# Editing a nanobody against a MuDR transposase domain protein

A tyrosine in a loop marked the binding site on the target, transposase MuDR N-terminal domain-containing protein. The starting nanobody met it with both a framework phenylalanine and an isoleucine from CDR3, the third of its binding loops. The site also offered a tryptophan, a proline, two aspartates and several stretches of accessible backbone. The structures and binding effects described here, however plausible, were predicted and not measured.

Target sequence: MSSKLIFDFYYGEGNVRCGQNGVDLSEFKCMARGIARAAERSFEAVCNWLIRGFRIDPQTHGLTINAMVSREPIGYFWELMPIDCTDIWRRYVEMACERCWPLAILVHVYEKGNT

Starting nanobody sequence: EVQLVESGGGLVQTGDSLRLSCAASGSLSINRDSAWFRQAPGKQRELVARVSRQGRTRYADFAKVRFTISRDTAKQTVYLQMSSLRPEDTAVYYCAVLRRGRIYWGQGTQVTVSS

A model of the two together, with the target as the first chain:
């Protein structure tokens, strides 16, 4: 009865590397988490959920996310695409399901600046 | 490290069936995004089928009716069941696994279909 999509969230200190098949995230830590009804979530809801999961203090830190995507409908070459709004999040989830993409997201945590 | 070994190829006649196997070795489960590709002489490598970590499948148009991708996590093996084989299915078949943001390829197994 599960309707959850299981995502691999890559995080921590590491470098995004480029290889023959595009992005290589192997230097990052990885956390697998399910998101119920992922395509129905707003981007803000997803970010708030991640803030809680990574125990981020939202007053001092923010986050950005980038998803592994492919321009090739039948290819196996992966790129990172920033997700910064609900429309892009929704289109990403729908396309990833349609094309059976790996559900891999790079999470970058940053310190907020006053200036 | 993860190593992928394909087996089950061979010489068969038009109309025959074959099951290709891809065994993963090393410390990690093959319960990851996996795919079969093929490369015929003089052609580019092309997707045959993929299966996501969650079990969703996608097939190339030529494979939709005749081929089935599956995964047995207990045996650490991904399969490609091929039915109603045709001479145009003659190719080297490659297994691929996306693991922690990195793609691993097998060495390939030859399938030859005689008329």
């Amino acid at each position: 009865m599960s309707s959850k999509l299981i995502f691999d969230f890559y995080y921590g200190e590491g470098n995004v590397r480029c290889g023959q098949n595009g992005v290589d995230l192997s230097e990052f830590k990885c956390m697998a988490r399910g998101i119920a009804r992922a395509a129905e979530r707003s981007f803000e809801a997803v970010c708030n959920w991640l803030i809680r999961g990574f125990r981020i203090d939202p007053q001092t830190h923010g986050l950005t996310i980038n998803a592994m995507v492919s321009r090739e409908p039948i290819g196996y070459f992966w790129e990172l695409m920033p997700i910064d709004c609900t429309d892009i999040w929704r289109r990403y989830v729908e396309m990833a399901c349609e094309r059976c993409w790996p559900l891999a997201i790079l999470v970058h945590v940053y310190e907020k600046g006053n200036t | 490290e993860v190593q992928l070994v394909e087996s089950g190829g061979g010489l068969v006649q038009t109309g025959d069936s074959l099951r290709l196997s891809c065994a993963a070795s090393g410390s990690l489960s093959i319960n990851r995004d996996s795919a079969w590709f093929r490369q015929a002489p003089g052609k580019q490598r092309e997707l045959v089928a993929r299966v996501s970590r969650q079990g969703r499948t996608r097939y190339a148009d030529f494979a939709k009716v005749r081929f089935t991708i599956s995964r047995d996590t207990a045996k650490q093996t991904v399969y490609l069941q091929m039915s109603s084989l045709r001479p145009e299915d003659t190719a080297v078949y490659y297994c691929a696994v996306l693991r922690r943001g990195r793609i691993y390829w097998g060495q390939g197994t030859q399938v030859t279909v005689s008329s």

Residues were numbered sequentially along each chain, not by an antibody scheme. In each round, a script made one edit to the best binder so far, called the parent, and the variant was compared with that parent.

## Round 1: Arg32→Leu

Binder Arg32, in CDR1, formed a salt bridge with Asp8 on a target strand. Arg32→Leu left the nanobody a stronger predicted binder, and the variant became the parent.

Leu32 made no lasting contact with the target, but the binder's CDR2 contacts shifted. Arg50 and Arg58 gained hydrogen bonds to the backbone of target Arg99 and Glu98, respectively, and Arg56 replaced Arg50 against target Cys100. Bonds to the backbone of target Gly75 and Ile6 disappeared. The salt bridge may have been dispensable because binder Arg53 also paired with Asp8, although the leucine's own contacts did not explain the gain.

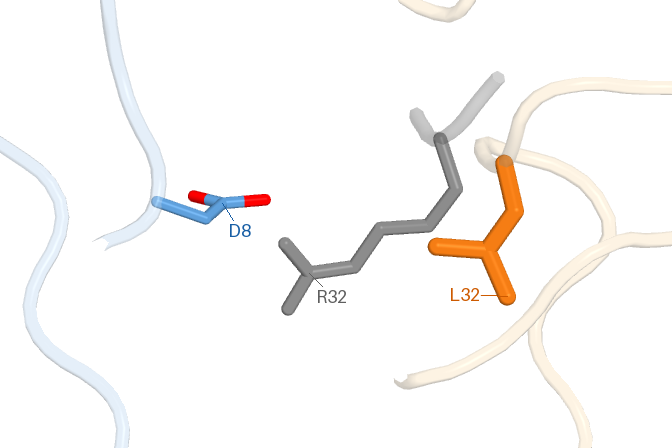
Arg32→Leu beside target Asp8, with the old side chain in gray, the new one in orange and the target in blue. Each close-up shows one of several predicted models, with close polar atoms joined by dashes; only those that persist from model to model count as bonds in the text.

## Round 2: Arg102→Lys

Binder Arg102, in CDR3, rested against target Asp24 and shared a backbone hydrogen bond with target Val23. With Arg102→Lys, the modelled binder appeared to hold the target about as tightly, and the parent was kept.

Lys102 only grazed target Asn21, Val23 and Asp24, and binder Arg58 lost its bond to target Glu98. Keeping a positive charge near the aspartate may have been enough in this parent.

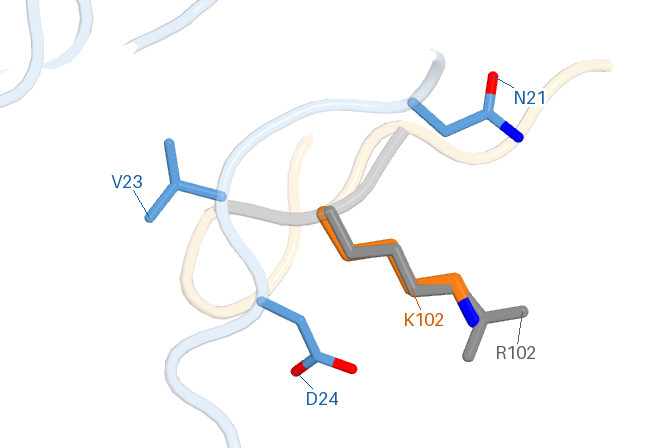
Arg102→Lys with target Asn21, Val23 and Asp24.

## Round 3: Arg102→Tyr

The same arginine, alongside target Val23 and Asp24, was changed to a neutral aromatic residue. The Arg102→Tyr variant's predicted grip was looser than the parent's.

Tyr102 leaned on target Asn21 and hydrogen-bonded to it, while binder Ile103 lost its packing there and Leu98 parted from target Trp78. Some new CDR2 contacts appeared. The ring probably competed with its neighbor for Asn21, and it offered no charge to complement Asp24.

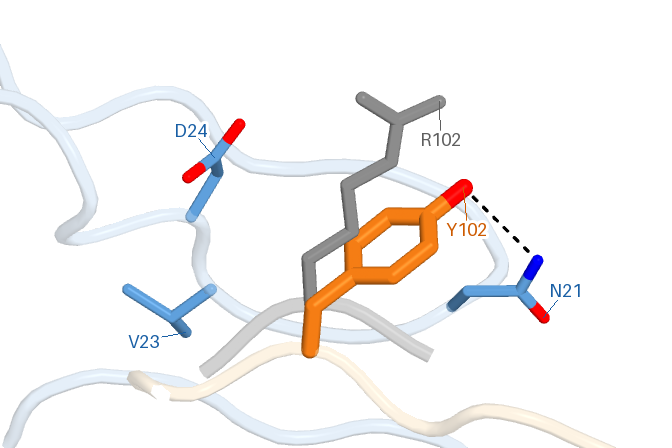
Arg102→Tyr with target Asn21, Val23 and Asp24.

## Round 4: Arg50→Ser

Binder Arg50, in CDR2, lay against target Trp78 and hydrogen-bonded to the backbone of target Arg99 and Cys100. The Arg50→Ser variant was expected to bind less tightly than the parent.

It could not be placed reliably on the target. Arginine carries several hydrogen-bond donors at the end of a long chain, and serine was presumably too short to reach the same backbone carbonyls.

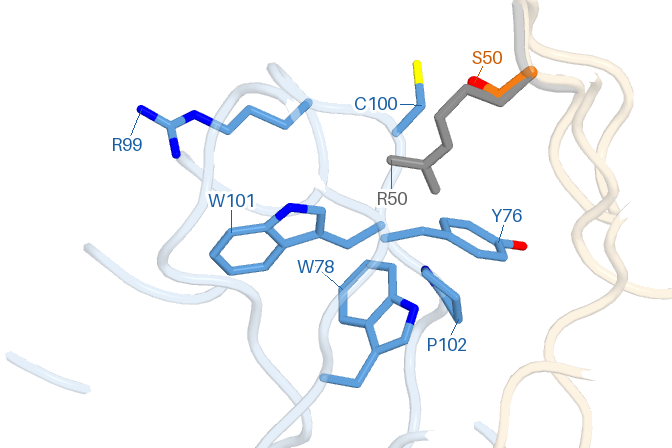
Arg50→Ser, laid onto the parent's pose, with target Trp78, Arg99, Cys100 and nearby residues.

## Round 5: Ser52→Ile

Binder Ser52, in CDR2, only brushed target Cys100. In the predictions, Ser52→Ile appeared to compromise binding.

Ile52 pressed against target Cys100 and Trp101. However, binder Arg50 lost its bond to target Arg99, Arg56 left Cys100, and binder Gly101 lost its backbone pairing with target Val23. The added bulk seemed to gain local contact at the expense of the surrounding fit.

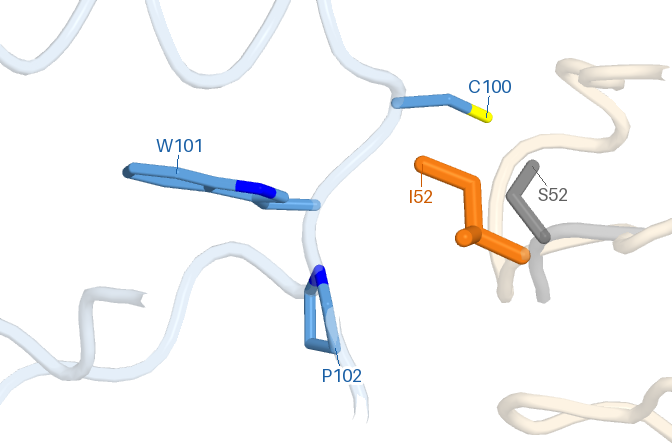
Ser52→Ile with target Cys100, Trp101 and Pro102.

## Round 6: Arg50→His

Histidine replaced the binder arginine that spanned target Trp78 and the backbone of Arg99 and Cys100. In predicted binding, the Arg50→His variant was severely impaired.

No dependable bound arrangement emerged. Histidine can donate a hydrogen bond, but it is shorter than arginine and mostly uncharged, so it probably could not bridge the same groups.

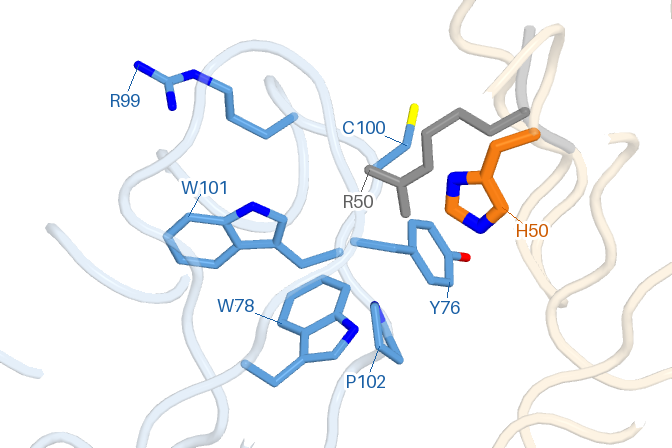
Arg50→His with target Tyr76, Trp78 and Arg99 through Pro102.

## Round 7: Arg100→Ile

Binder Arg100, in CDR3, touched target Tyr10 and Ser26, paired its backbone with that of Leu25, and hydrogen-bonded to the backbone of Phe28. Arg100→Ile left the nanobody a weaker predicted binder.

The variant's position on the target was uncertain. Isoleucine has no side-chain donor for the Phe28 bond, and its branching close to the main chain may also have disturbed the loop.

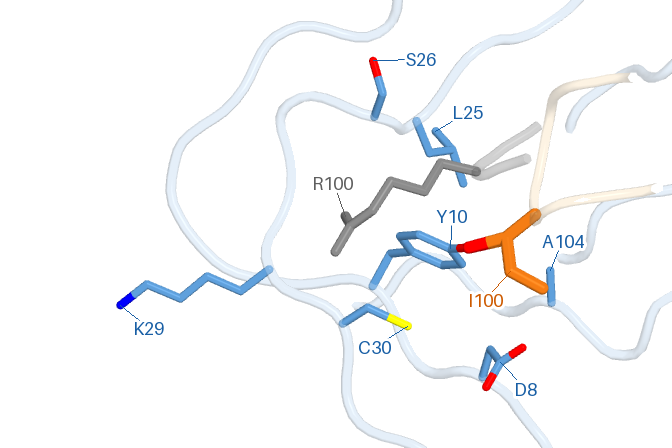
Arg100→Ile with target residues including Tyr10, Leu25 and Ser26.

## Round 8: Ile103→Leu

Binder Ile103, in CDR3, nestled among target Asn21, Tyr76 and Trp78 and shared a backbone hydrogen bond with Asn21. With Ile103→Leu, the modelled binder appeared to hold the target less tightly.

Leu103 still touched Asn21 but neither aromatic residue. Elsewhere, bonds to the target backbone formed at Ile6 and Ser26 and broke at Val23 and Cys97. Because the two side chains are isomers, the result suggested that this patch was sensitive to shape as well as hydrophobicity.

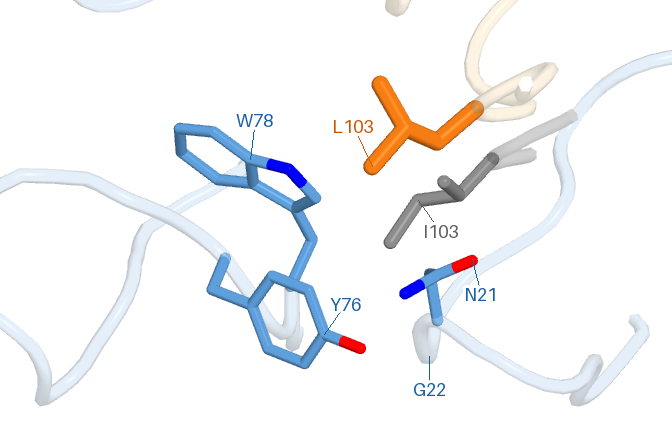
Ile103→Leu with target Asn21, Gly22, Tyr76 and Trp78.

## Round 9: Asp33→Met

Binder Asp33, in CDR1, hydrogen-bonded to target Tyr76 through both backbone and side chain, and sat against target Pro102. The Asp33→Met variant's computed grip was looser than the parent's.

Met33 kept the proline contact but neither bond to the tyrosine, and CDR3 lost backbone pairing with target Asn21 and Val23. A nonpolar side chain was probably a poor substitute for a compact hydrogen-bond acceptor here.

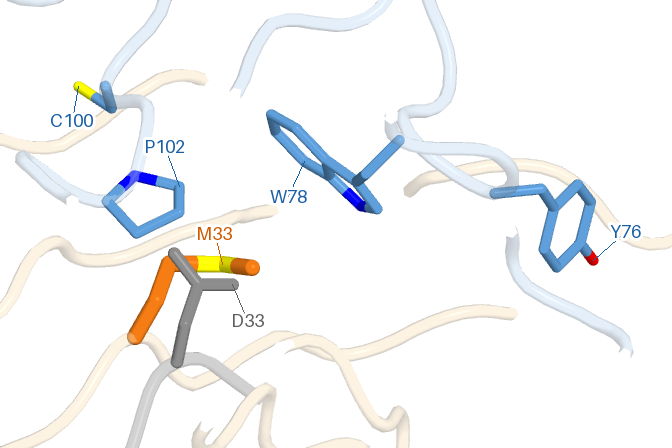
Asp33→Met with target Tyr76, Trp78, Cys100 and Pro102.

## Round 10: Arg53→Phe

Binder Arg53, in CDR2, formed a salt bridge with target Asp8. The Arg53→Phe variant was expected to bind less tightly than the parent.

Phe53 found no stable partner, although binder Leu98 gained contact with target Met68. With Arg32 already gone, the edit likely left Asp8 without a countercharge, which a phenyl ring could not supply.

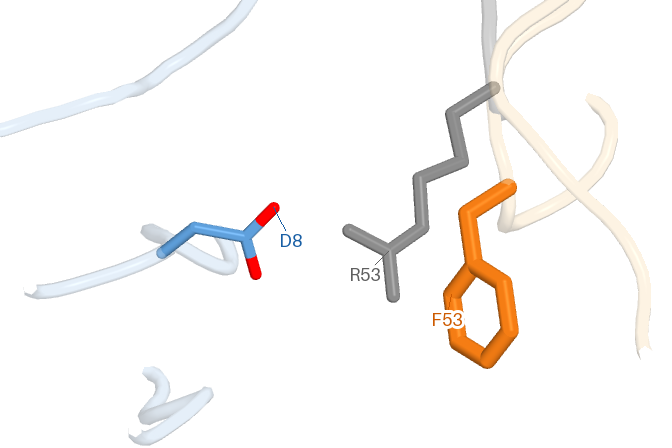
Arg53→Phe with target Asp8.

## Round 11: Asp33→Ser

Serine replaced the binder aspartate that bonded to target Tyr76 and touched Pro102. By computation, Asp33→Ser appeared to weaken binding.

The complex was too uncertain for contacts to be assigned. Together with the methionine result, this suggested that the carboxylate mattered, since neither nonpolar bulk nor a small hydroxyl replaced it.

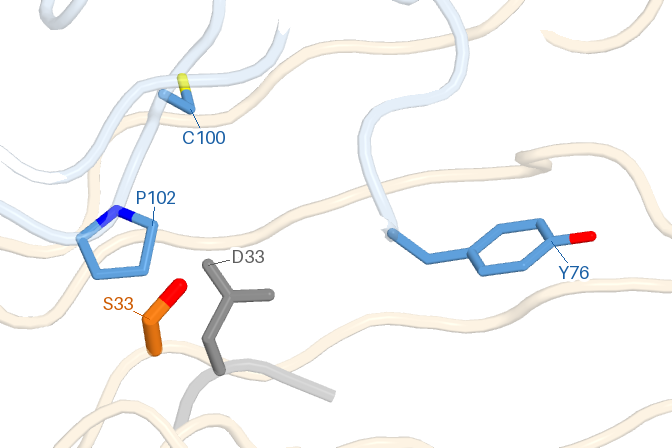
Asp33→Ser with target Tyr76, Cys100 and Pro102.

## Round 12: Arg100→Val

Valine took the place of binder Arg100, which engaged target Tyr10, Leu25, Ser26 and Phe28. Predicted binding of the Arg100→Val variant was greatly impaired.

The model gave no trustworthy placement. Like isoleucine, valine is nonpolar and β-branched, and its even shorter reach may account for the larger loss.

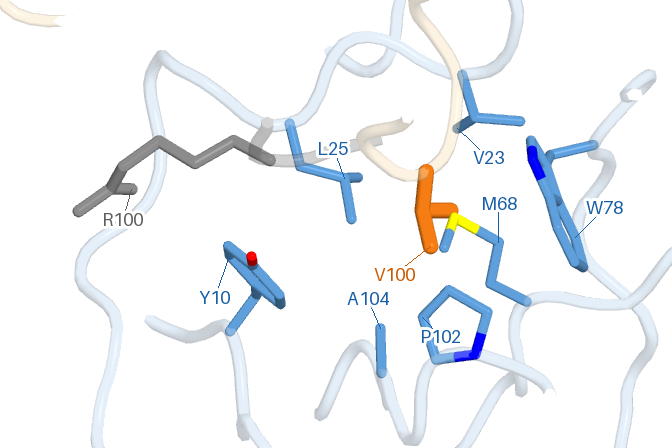
Arg100→Val, laid onto the parent's pose, with target residues including Tyr10, Val23 and Leu25.

## Round 13: Arg50→Trp

Binder Arg50, with its contact to target Trp78 and bonds to the Arg99 and Cys100 backbone, was exchanged for the largest aromatic residue. Arg50→Trp left the nanobody a far weaker predicted binder.

No well-defined complex resulted. Although an indole could in principle pack with the target's tryptophan, its rigid bulk probably did not fit where the slender arginine had passed.

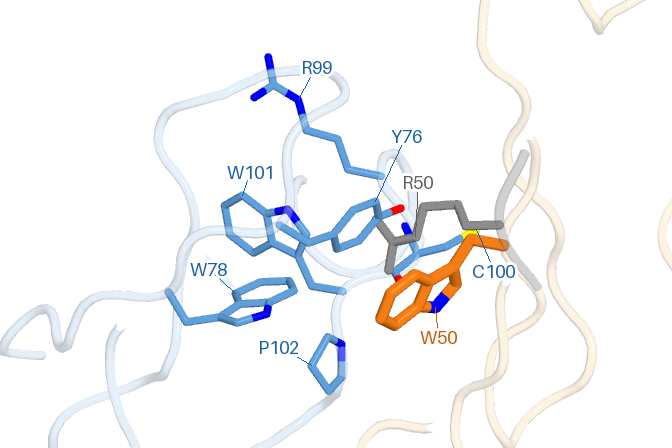
Arg50→Trp with target Tyr76, Trp78 and Arg99 through Pro102.

## Round 14: Ser52→Trp

Tryptophan replaced binder Ser52, which had only a glancing contact with target Cys100. With Ser52→Trp, the modelled binder appeared to hold the target less tightly.

Trp52 covered target Ala96, Cys97 and Cys100 and bonded to the Cys100 backbone, and the backbone of binder Arg45 gained a bond to target Tyr76. Binder Asp33, however, came away from target Pro102, as did binder Arg56 from Cys100. As with isoleucine, a larger residue seemed to displace more useful interactions than it added.

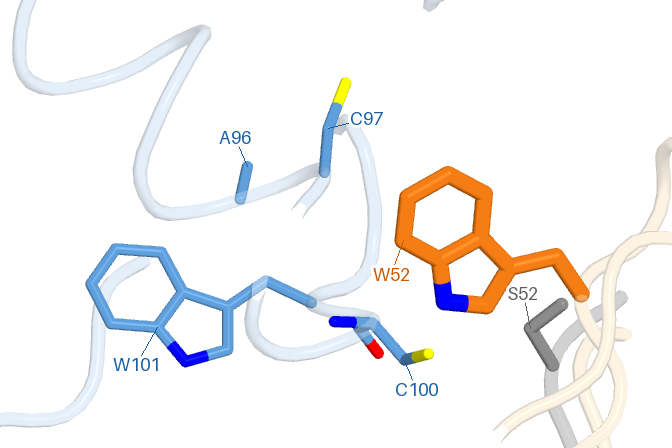
Ser52→Trp with target Ala96, Cys97, Cys100 and Trp101.

## Round 15: Arg50→Tyr

Tyrosine was substituted for binder Arg50, the link to target Trp78, Arg99 and Cys100. The Arg50→Tyr variant's predicted grip was much looser than the parent's.

Its binding geometry was unresolved. Serine and three different rings had all fallen short here, the rings by more. A plausible reading was that losing the guanidinium group carried one cost and inserting a rigid ring added another.

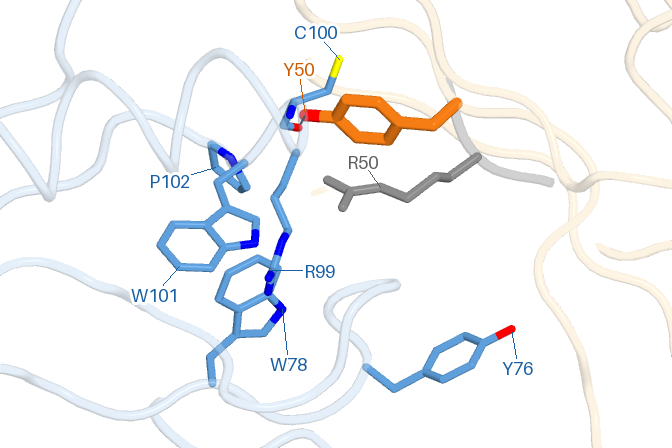
Arg50→Tyr with target Tyr76, Trp78 and Arg99 through Pro102.

## Round 16: Leu98→Phe

Binder Leu98, in CDR3, lay against target Trp78 and Pro102. The Leu98→Phe variant was expected to bind more tightly than the parent, and it became the new parent, with Leu32 retained.

Phe98 kept both partners. Binder Arg50 traded its bond to the target Cys100 backbone for one to Gly75 while packing against Cys100, and binder Gln54 bonded to the backbone of target Lys4. Binder Arg56 lost its hold on target Cys97 and Cys100. Aromatic rings pack well with tryptophan and proline, so phenylalanine may have filled this hydrophobic patch more completely.

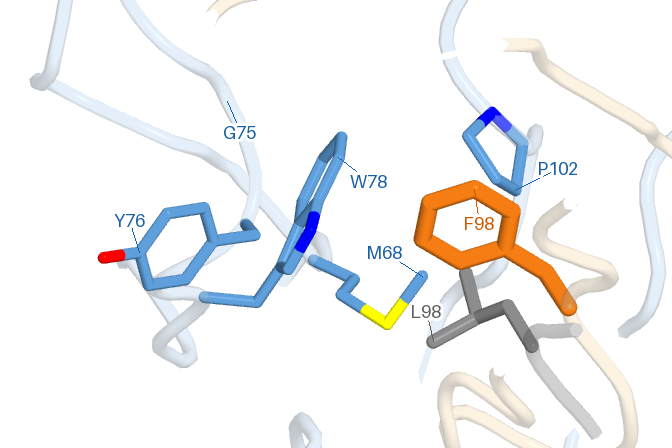
Leu98→Phe with target Met68, Gly75, Tyr76, Trp78 and Pro102.

## Round 17: Arg56→Gly

Binder Arg56, in CDR2, now only skimmed target Leu5, Ala96, Cys97, Cys100, Trp101 and Leu103. In the predictions, Arg56→Gly appeared to boost binding, and it was carried forward with Leu32 and Phe98.

Gly56 made only faint contact with Cys100. Binder Phe37, Arg50 and Arg53 gained packing against target Gly75, Trp78 and Ile6, respectively, while binder Gln54 and Arg58 gave up some contacts. Removing a long, charged side chain from a largely nonpolar surface may have let the rest of the binder settle better.

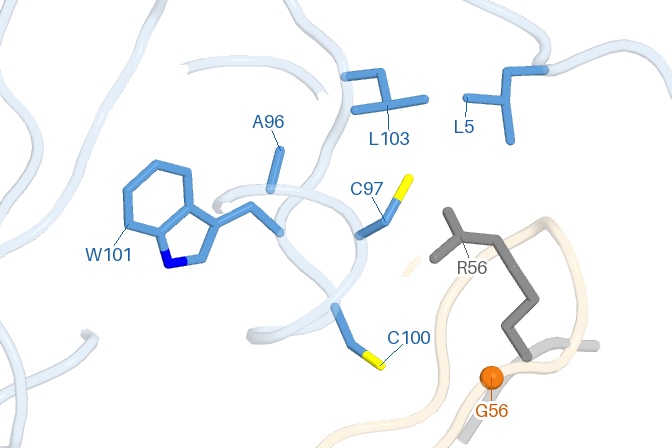
Arg56→Gly with target Leu5, Ala96, Cys97, Cys100, Trp101 and Leu103.

## Round 18: Arg102→Lys

In the current parent, binder Arg102 rested on target Asp24 and Ser26. In predicted binding, the Arg102→Lys variant was impaired, although the same edit had been about neutral in round 2.

Lys102 touched only Asp24. Binder Gly101 lost its hydrogen bonds to target Tyr10 and Leu25, and binder Phe98 exchanged target Ala104 for Trp78. New contacts by binder Arg53 and Arg100 apparently did not compensate. The broader guanidinium group may have helped position CDR3 in this parent, so an edit's effect could depend on its background.

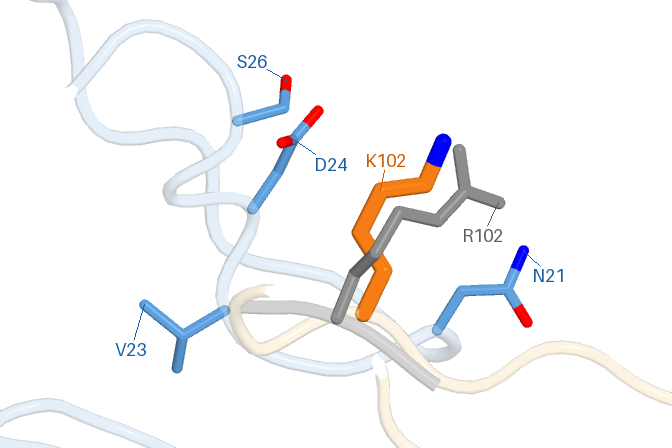
Arg102→Lys with target Asn21, Val23, Asp24 and Ser26.

## Round 19: Gly56→Pro

Binder Gly56 scarcely reached target Cys100. Gly56→Pro left the nanobody an about equally good predicted binder, and the parent was kept.

Pro56 made the same marginal contact. Since a flexible and a constrained residue fared alike, the earlier gain probably came from removing arginine more than from glycine's flexibility.

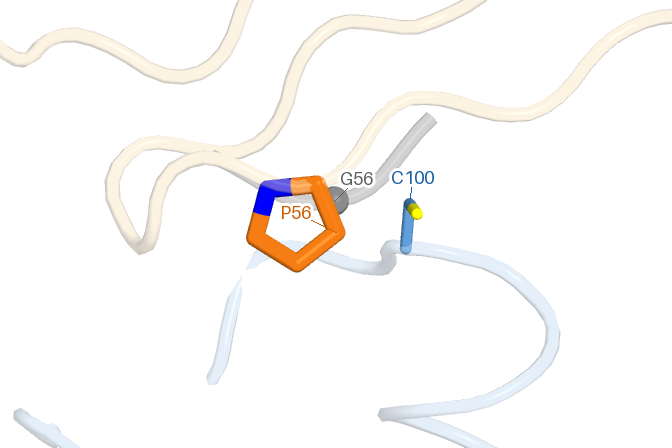
Gly56→Pro with target Cys100.

## The resulting design

The best design was that of round 17, Arg32→Leu/Arg56→Gly/Leu98→Phe. It was predicted to bind far better than the starting nanobody, and its interface was modelled with confidence.

Final sequence: EVQLVESGGGLVQTGDSLRLSCAASGSLSINLDSAWFRQAPGKQRELVARVSRQGGTRYADFAKVRFTISRDTAKQTVYLQMSSLRPEDTAVYYCAVFRRGRIYWGQGTQVTVSS

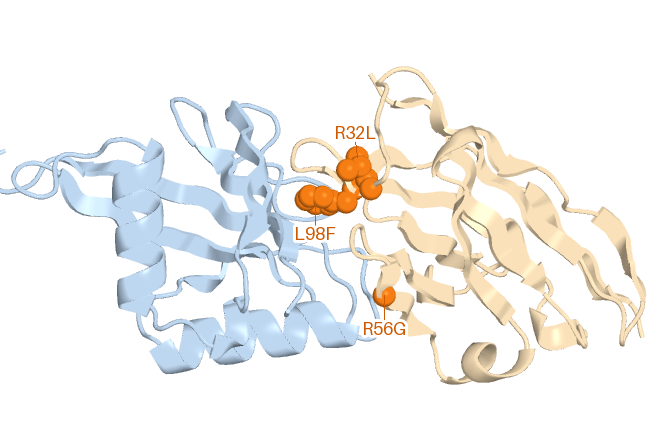
The whole final complex, with the target in pale blue, the binder in pale orange and the side chains that differ from the start as orange spheres.

## What the target wanted from a binder

The predictions favored well-fitted hydrophobic side chains in CDR3. In the final complex, binder Phe98 covered target Met68, Pro102 and Ala104, while binder Ile103 met Asn21, Tyr76 and Trp78, where even leucine did worse. Framework residues Phe37, Gln44 and Trp105 also surrounded the target's Tyr76, but were never edited.

Around this core, the predictions favored specific polar residues. Binder Arg50 reached the target backbone while packing against Trp78 and Cys100, and tolerated none of the replacements tried. Binder Arg53 supplied the countercharge to target Asp8, and Arg102 lay along target Asp24 and Ser26. Binder Asp33 and Arg100 also outperformed their substitutes, although the final model showed Asp33 only against target Pro102 and no steady contact for Arg100.

At the binder's lightly engaged positions, the predictions preferred serine at 52, glycine or proline at 56, and leucine over arginine at 32. They disfavored bulk at 52, even when it added local contacts, and nonpolar β-branched residues at 100. The heaviest predicted penalties came from valine at 100 and from aromatic rings at 50.